Side-chain swaps in a minibinder against tick neural cell adhesion molecule L1

The target is neural cell adhesion molecule L1 from Ixodes ricinus, possibly a single domain of it: MGGPSTPTDLKGEILDNDDFLVRWRRPGRPAGPLGGYMVSWKCPGAEEMSAITTENQLALKDLPNKGTNCTFLVKGFNLGPWDHQFVGDSAEFTFQLPERSPLSFFEDHDEDSPPPRA

The starting design is a 94-residue minibinder: DKEINKPIIEIKIVIKNKKDLKSKDKILEIVKKELEKNGLVLIGDEFRQIFPGVFLFRAVRNGKKYYVLVQFSAPDKNGKIRYISIDEVSEIEQ

The two are predicted to dock like this:
């Protein structure tokens, strides 16, 4: 018994509250009792982060380094026999975050964050 | 079938020291305390780390069995609370 097939129709969008919503469709071949998903993301200049969900979507708050291309991965995992958990392969997409949120139309970029010094 | 509909409880726990996640006894102590707040009792002392900082337990409340997914967060070197990064995978000491 292997892990779930990759999730399909992986998409991202900016919500009205400036959260980034990642959503996908259930794997076509769950390969066992589907337990949930791990979502991981990496934006240039930041550490790769991860979170889990039992739903087919996850809203991410405070993504770093606006204006960059972040990479998002989603993979499923099964609830197999207790001594076996099976993690599937990742689906992947990239998304260029906008430089400004919809709620900050009049902000100057210089006020957002000074660059770190070397 | 519809196994994804099994009763799963998601719990997020902030810890102060990431090294606690290397100790089975410490993990159990932390999780037991958190679950008691909602009347959940762990079934046994077995658990698995399925992703960095994400652990799977079994528990019971009012005679009903649950899977419990616990996701830990901790302060980074700058004190900001963050999920455990994928690069911080570590073995759990017995």
């Amino acid at each position: 018994m292997g892990g779930p097939s990759t999730p399909t129709d992986l998409k991202g969008e900016i919500l009205d509250n400036d959260d980034f919503l990642v959503r996908w469709r259930r794997p076509g071949r769950p390969a066992g009792p589907l337990g949930g998903y791990m979502v991981s993301w990496k934006c240039p200049g930041a550490e790769e982060m991860s979170a889990i969900t039992t739903e087919n979507q996850l809203a991410l708050k405070d993504l770093p380094n606006k204006g960059t291309n972040c990479t998002f991965l989603v993979k499923g995992f099964n609830l197999g026999p207790w001594d076996h958990q099976f993690v599937g392969d990742s689906a992947e997409f990239t998304f260029q975050l906008p430089e400004r949120s919809p709620l900050s139309f009049f902000e100057d970029h210089d006020e957002d964050s000074p660059p770190p010094r070397a | 079938d519809k196994e994804i509909n099994k009763p799963i409880i998601e719990i997020k726990i902030v810890i102060k020291n990431k090294k606690d996640l290397k100790s089975k006894d410490k993990i159990l102590e932390i999780v037991k305390k958190e679950l008691e707040k909602n009347g959940l009792v762990l079934i046994g002392d077995e658990f698995r780390q399925i992703f960095p900082g994400v652990f799977l337990f079994r528990a019971v409340r009012n005679g009903k069995k649950y899977y419990v997914l616990v996701q830990f967060s901790a302060p980074d070197k700058n004190g900001k609370i963050r999920y455990i990064s994928i690069d911080e995978v570590s073995e759990i000491e017995q």

The site spans several target strands, including M38, W41, M49 to T53, L58 to L60, F77, L79, D83 to Q85 and V87, with loop residues such as E47, E48, D62 and W82 around them. All structures and binding verdicts here come from computation, with no experiment behind them. Each candidate is built on the parent, the best design so far, and compared with it. Swaps always name binder residues.

The first candidate makes Y67R in strand 4. The tyrosine has no assignable partners, because the starting design cannot be placed reliably on the target. Given Y67R, the candidate is expected to surpass the parent in binding, and it takes over as parent. The arginine hydrogen-bonds to the backbone of target L79 and G80. Its long reach and hydrogen-bond donors probably help to settle the binder in place.

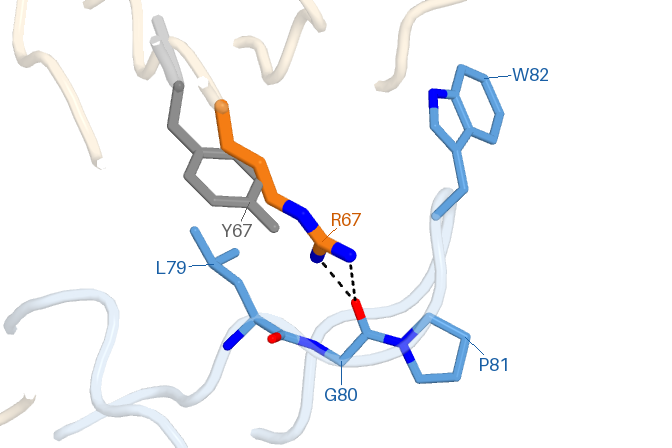
Y67R beside target L79, G80, P81 and W82, with the old side chain gray, the new one orange and target residues blue. In every panel, a dashed line is a polar contact in that particular model; some don't hold up in repeat predictions, and the text doesn't count them.

Next come I30L, P75I and I84L. Binder I30 and P75 have no lasting partners, and I84 grazes target M49 and S50. The trio appears to improve predicted binding and is carried forward. The new side chains behave much like the old, while binder Y83 gains contact with target L60 and binder R48 stops resting against target D83. Replacing a strand proline may steady the fold, but no swap can be credited alone.

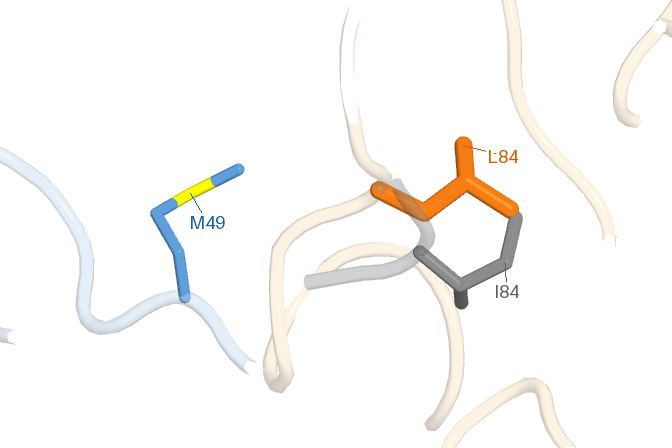
I84L next to target M49.

R48K, R58K, L69R and Y83M follow together. Binder R48 hydrogen-bonds to target Q85 and the D83 backbone, and binder R58 forms a salt bridge with target D83. Binder L69 lies against target I52 and F77, and binder Y83 against target W41, A51 and L60. The prediction for this set: a far worse binder, which is dropped. The model no longer finds a dependable pose. Putting a charge on a hydrophobic patch is a plausible cause, though the shortened basic side chains and lost aromatic ring may also count.

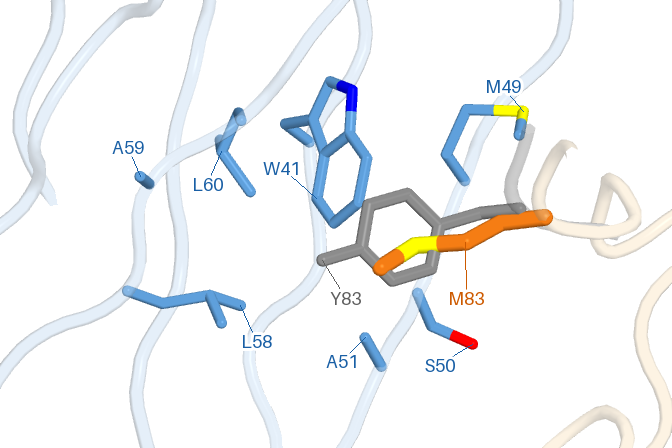
Y83M among target W41, M49, A51, L58 and L60.

Another candidate pairs K12N with I86L. Binder K12 is free of the target, while I86 touches target E48 and S50 and shares a backbone hydrogen bond with E48. Predicted affinity after these swaps stands above the parent's, so both are kept. The leucine retains its contacts with target E48 but leaves S50, and the asparagine finds no partner. The contacts do not explain the gain.

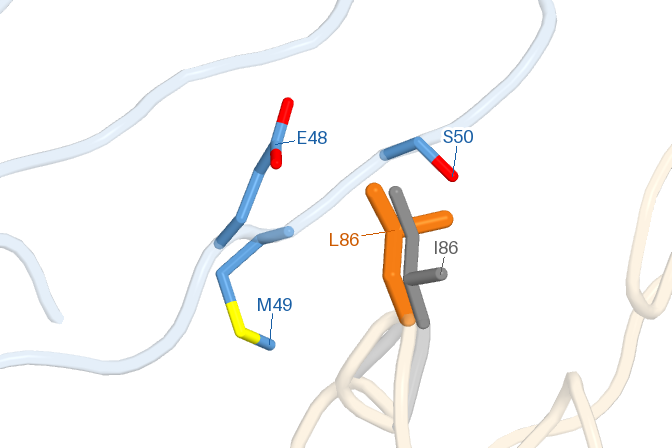
I86L alongside target E48, M49 and S50.

E3P, E10R and R48I are tried next. Binder E3 has no regular partner, E10 touches target T53 and hydrogen-bonds to T54, and R48 bonds to target Q85 and the D83 backbone. Given these swaps, the candidate is expected to fall short of the parent in binding and is set aside. Binder R10 shifts to target I52, touching it and bonding to its backbone, while I48 only brushes target D83. Binder Q71 stops leaning on target I52 and bonds to the S50 backbone. The lost polar contacts or this rearrangement could be responsible.

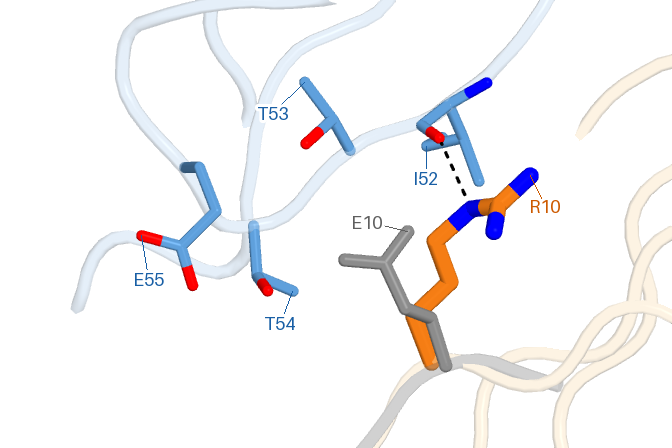
E10R near target I52, T53, T54 and E55.

The next set is E3K, R48N and K80R. Binder E3 is away from the interface, R48 has its bonds to target D83 and Q85, and K80 skims target D62. The set appears to have essentially no effect on predicted binding, and the parent stays. Binder N48 hardly reaches target D83, and R80 lets go of the target. Binder R58 and R67 gain bonds to the backbone of target P81 and G80, respectively, which may compensate. The arginine at 48 therefore looks replaceable in this setting.

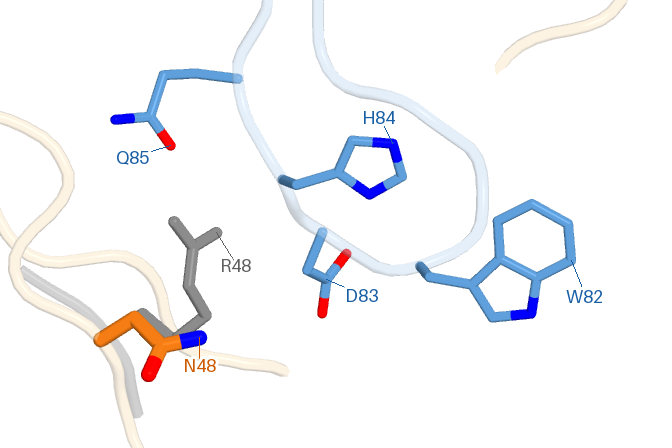
R48N facing target W82, D83, H84 and Q85.

D1M, R67K and Q71H come next. Binder D1 holds nothing on the target, and R67 now forms a salt bridge with target D83. Binder Q71 rests on target I52 and bonds to its backbone. The modelled result: a far worse binder, not retained. Binder M1 grazes target N56, K67 keeps the salt bridge, and H71 still touches target I52 but without the hydrogen bond. That missing bond is a suspect, although lysine also offers fewer donors than arginine.

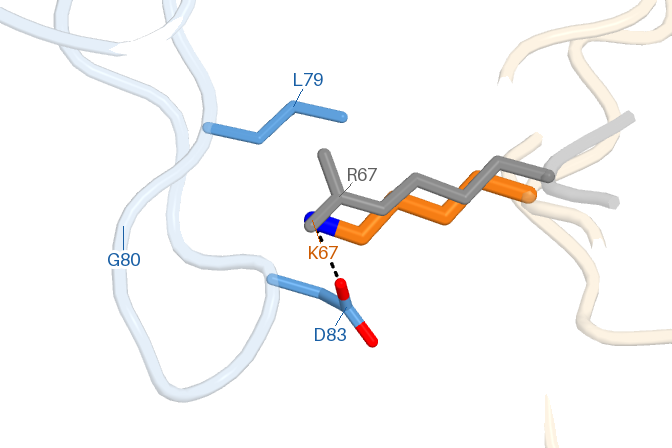
R67K with target L79, G80 and D83.

The following candidate carries D25E, R67Y and L86F. Binder D25 has no stable contact, R67 pairs with target D83, and L86 sits against target E48, bonded backbone to backbone. Predicted affinity after these swaps stands far below the parent's, and they are discarded. Binder F86 keeps the leucine's contacts, and Y67 lies on target L79 and W82 and bonds to the G80 backbone. However, target D83 loses its salt bridges with binder positions 58 and 67, and binder I50 loses its backbone bond to target Q85. Disruption around this acidic spot probably outweighs the new aromatic contacts.

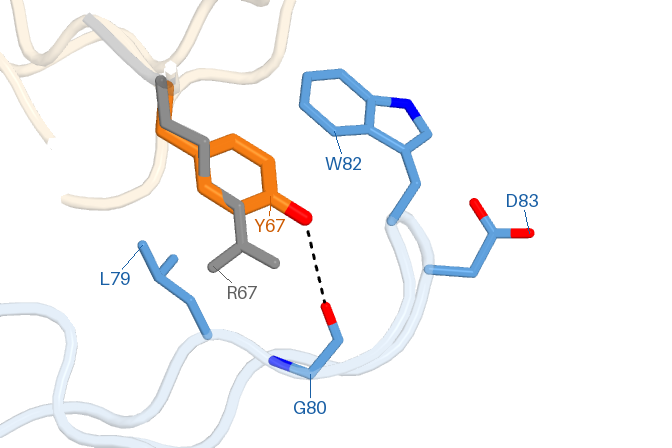
R67Y with target L79, G80, W82 and D83.

F51Y is tested alone in strand 2. The phenylalanine nestles among target M38, F77, Q85 and V87. Given F51Y, the candidate is expected to bind less well than the parent, which remains in place. The tyrosine keeps target M38 but turns toward V39, S50 and A51, bonding to the V39 backbone, and binder L69 loses target I52. The hydroxyl's need for a polar partner seems to draw the ring out of its largely hydrophobic seat.

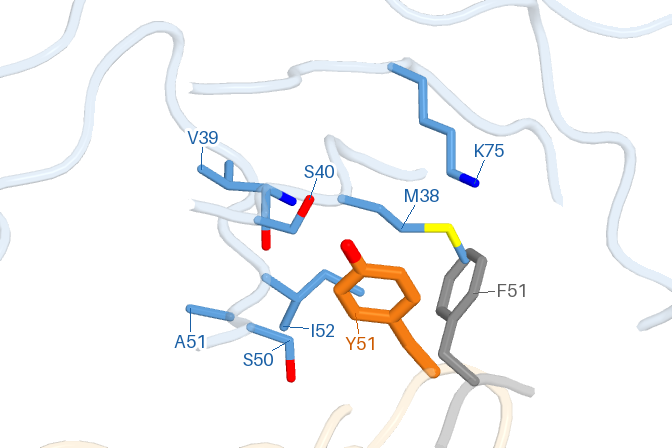
F51Y among target M38, V39, S50, A51 and I52.

E10L, I13V, E46K and S73L arrive together. Of the old residues only binder E10 engages the target, touching T53 and hydrogen-bonding to T54. The group appears to improve predicted binding and defines the new parent. Binder L10 gives up the hydrogen bonds and settles against target I52 and T53, while the other three stay clear of the target. Extra nonpolar cover for target I52 is a reasonable explanation, though E10L is not isolated.

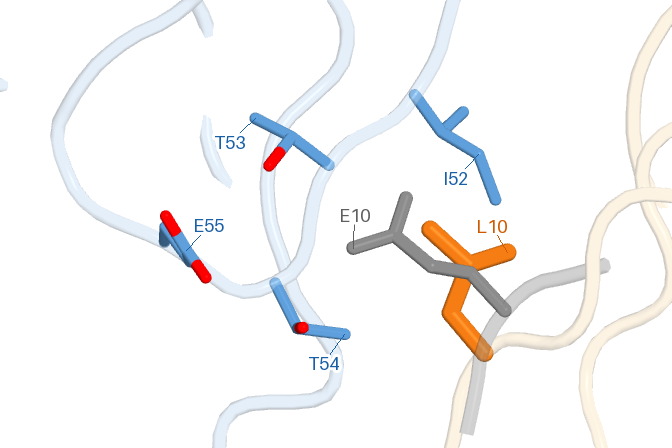
E10L near target I52, T53, T54 and E55.

I4E changes a loop residue that lies against target P33, G80 and P81. The prediction for I4E: about the same binding, so the parent stands. The glutamate has no lasting contact, and binder R67 gains a bond to the target G80 backbone. The isoleucine's contacts seem either minor or easily made up for.

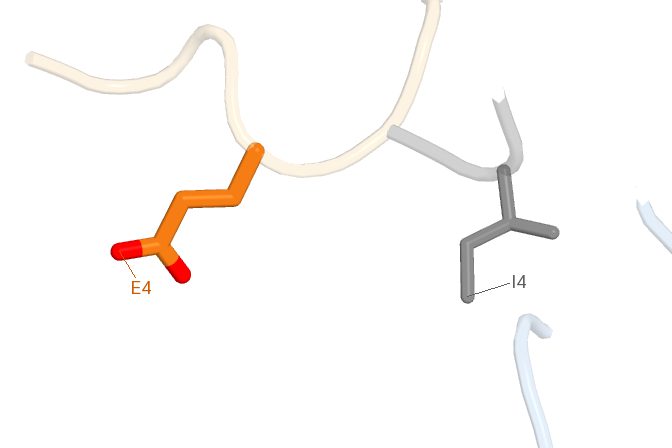
I4E, with the old binder laid onto the new pose and no target residue close enough to draw.

I4F is then paired with Y83F. Binder I4 touches target P33, G80 and P81, and binder Y83 rests on target W41 and A51. Predicted affinity after the pair stands about level with the parent's, and neither is adopted. Binder F4 keeps only target P81, whereas F83 holds target W41 and A51 and adds L58. Binder F51 also reaches target I52. The ring at 83 probably matters more than its hydroxyl.

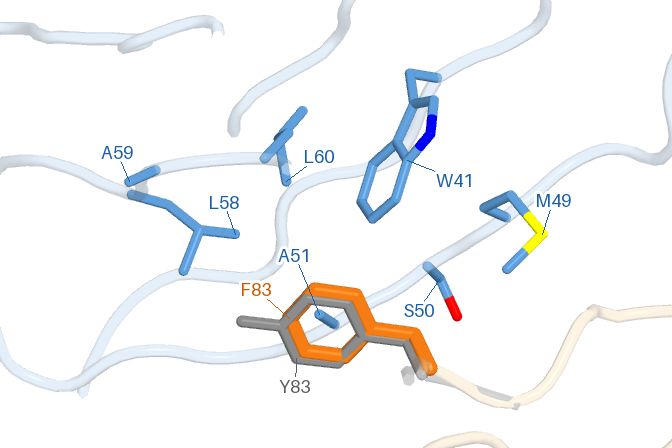
Y83F among target W41, M49, A51, L58 and L60.

I50V shortens a strand 2 residue that touches target Q85 and makes a backbone hydrogen bond to it. Given I50V, the candidate is expected to roughly equal the parent in binding, and it is not taken up. Valine preserves both interactions, while binder F51 gains target I52 and binder D87 meets target E47. A backbone bond can plausibly be made equally well by either branched, strand-friendly residue.

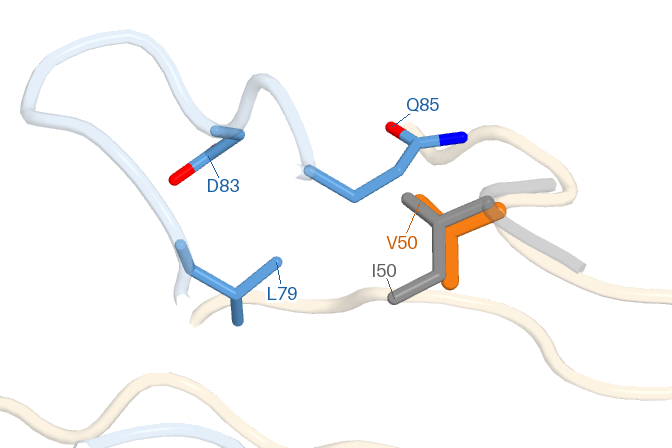
I50V beside target L79, D83 and Q85.

I4E returns with G53A and S90K. Binder I4 lies on target P33, G80 and P81, and neither binder G53 nor S90 engages the target. The combination appears to improve predicted binding, and all three swaps are kept. Binder E4 only skims target P33, and the other two remain without partners. Elsewhere, binder R48 gains contact with target D83, binder I50 with target L79, and binder F51 with target I52. Binder I8 and R67 release target L79, and binder E88 moves away from the like-charged target E47. Since I4E alone is neutral, the gain probably involves G53A or S90K, perhaps through a stiffer loop or a better charge balance.

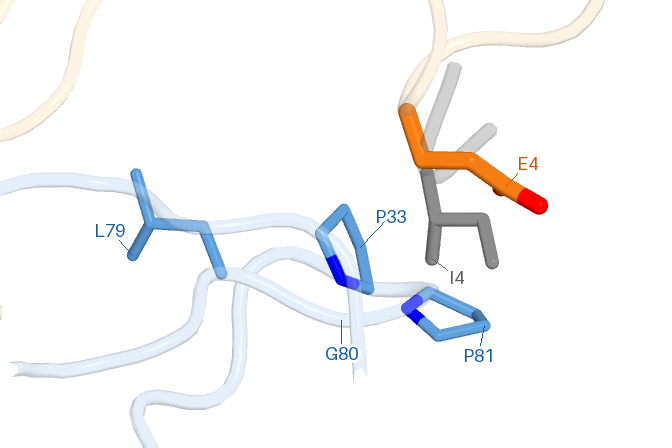
I4E near target P33, L79, G80 and P81.

E4R and F51K are combined next. Binder E4 grazes target P33, and binder F51 sits among target M38, I52, F77, Q85 and V87. The computed verdict: a far worse binder, left behind. Binder R4 still grazes target P33, but K51 keeps only target M38. Binder I50 loses target L79, and binder L84 loses its backbone bond to target S50. Position 4 has tolerated other changes, so a charge replacing the ring at 51 is the likelier cause.

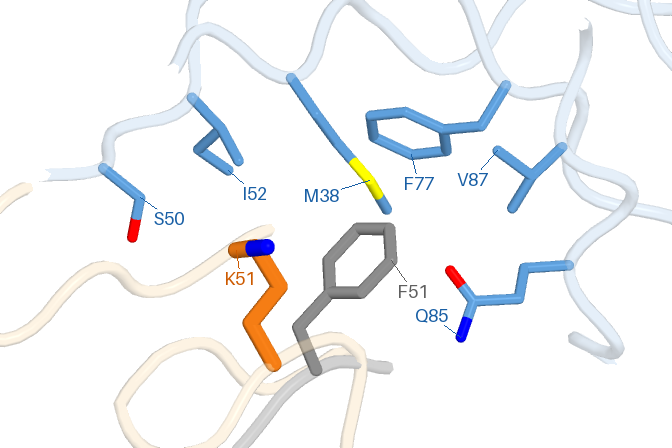
F51K among target M38, I52, F77, Q85 and V87.

D87N alters a helix 3 residue whose negative charge lies close to that of target E47. Predicted affinity after D87N stands about level with the parent's, so the aspartate stays. The asparagine touches target E47 and hydrogen-bonds to it. The repulsion may have cost little to begin with, as is common where water screens the charges.

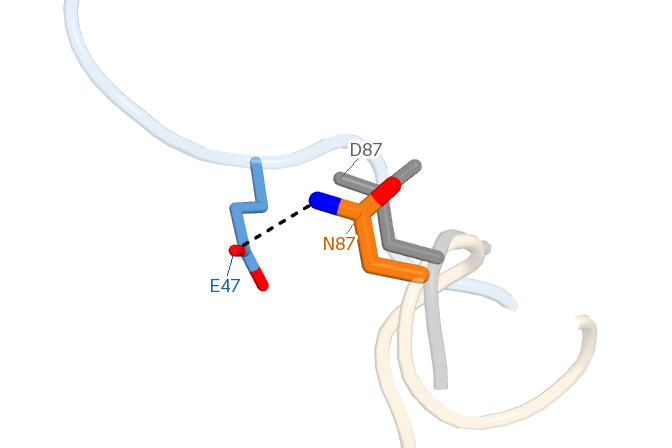
D87N next to target E47.

R48Q, F51H, L56R and Q71H form another candidate. Binder R48 touches target D83 and H84 and bonds to the W82 backbone, and binder F51 occupies its seat around target M38 and F77. Binder L56 lies on target L79 and D83, while binder Q71 touches target A51 and I52 and bonds to the I52 backbone. Given these swaps, the candidate is expected to fall far short of the parent in binding and is dropped. Binder H51 keeps only target M38 and adds a bond to S50, and binder H71 loses target I52. Binder Q48 and R56 find new bonds to the target backbone, but the salt bridge from binder R58 to target D83 and the backbone bond from binder L84 to target S50 disappear. New polar contacts apparently cannot repay these losses, though the blame cannot be divided.

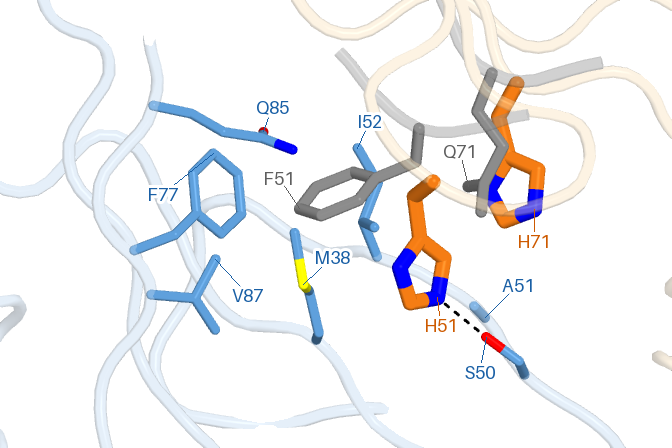
F51H and Q71H near target M38, S50, A51, I52 and F77.

The best design overall is the parent formed by I4E, G53A and S90K. It has a confidently modelled interface and is predicted to bind far better than the start: DKEENKPIILINVVIKNKKDLKSKDKILELVKKELEKNGLVLIGDKFRQIFPAVFLFRAVRNGKKYRVLVQFLAIDKNGKIRYLSLDEVKEIEQ

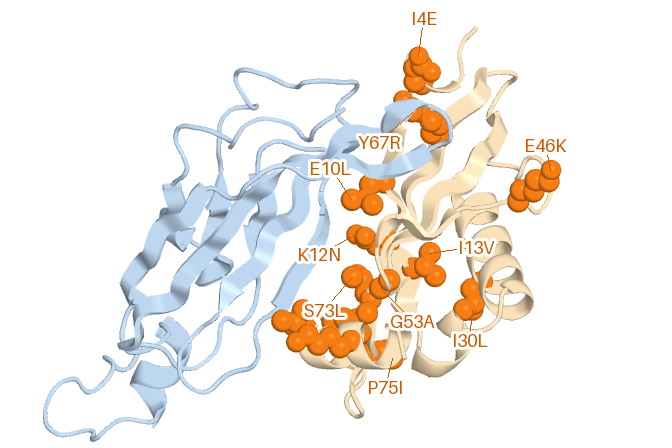
The final complex, with the target pale blue, the binder pale orange and side chains that differ from the start as orange spheres.

The predictions favor a hydrophobic center built on binder F51, which meets target M38, I52, F77, Q85 and V87. Binder L10, V54 and L69 add nonpolar cover to target I52, and binder Q71 bonds to its backbone. An aromatic ring at binder 83, either tyrosine or phenylalanine, suits target W41 and A51. Binder 50 accepts isoleucine or valine for its backbone bond to target Q85, while binder L84 and L86 pair their backbones with target S50 and E48.

Around this center, the models favor arginine at binder 58, paired with target D83, and they place binder K80 against target D62. Arginine at binder 67 gives the only gain traced to a single swap, although it has no steady contact in the final model. Binder positions 4, 48 and 87 show some latitude.

The predictions argue most clearly against a hydroxyl, charge or polar ring at binder 51. With less certainty, because these swaps come only in groups, they also discourage histidine at 71, charged replacements for L56 or L69, and giving up either R58 or R67.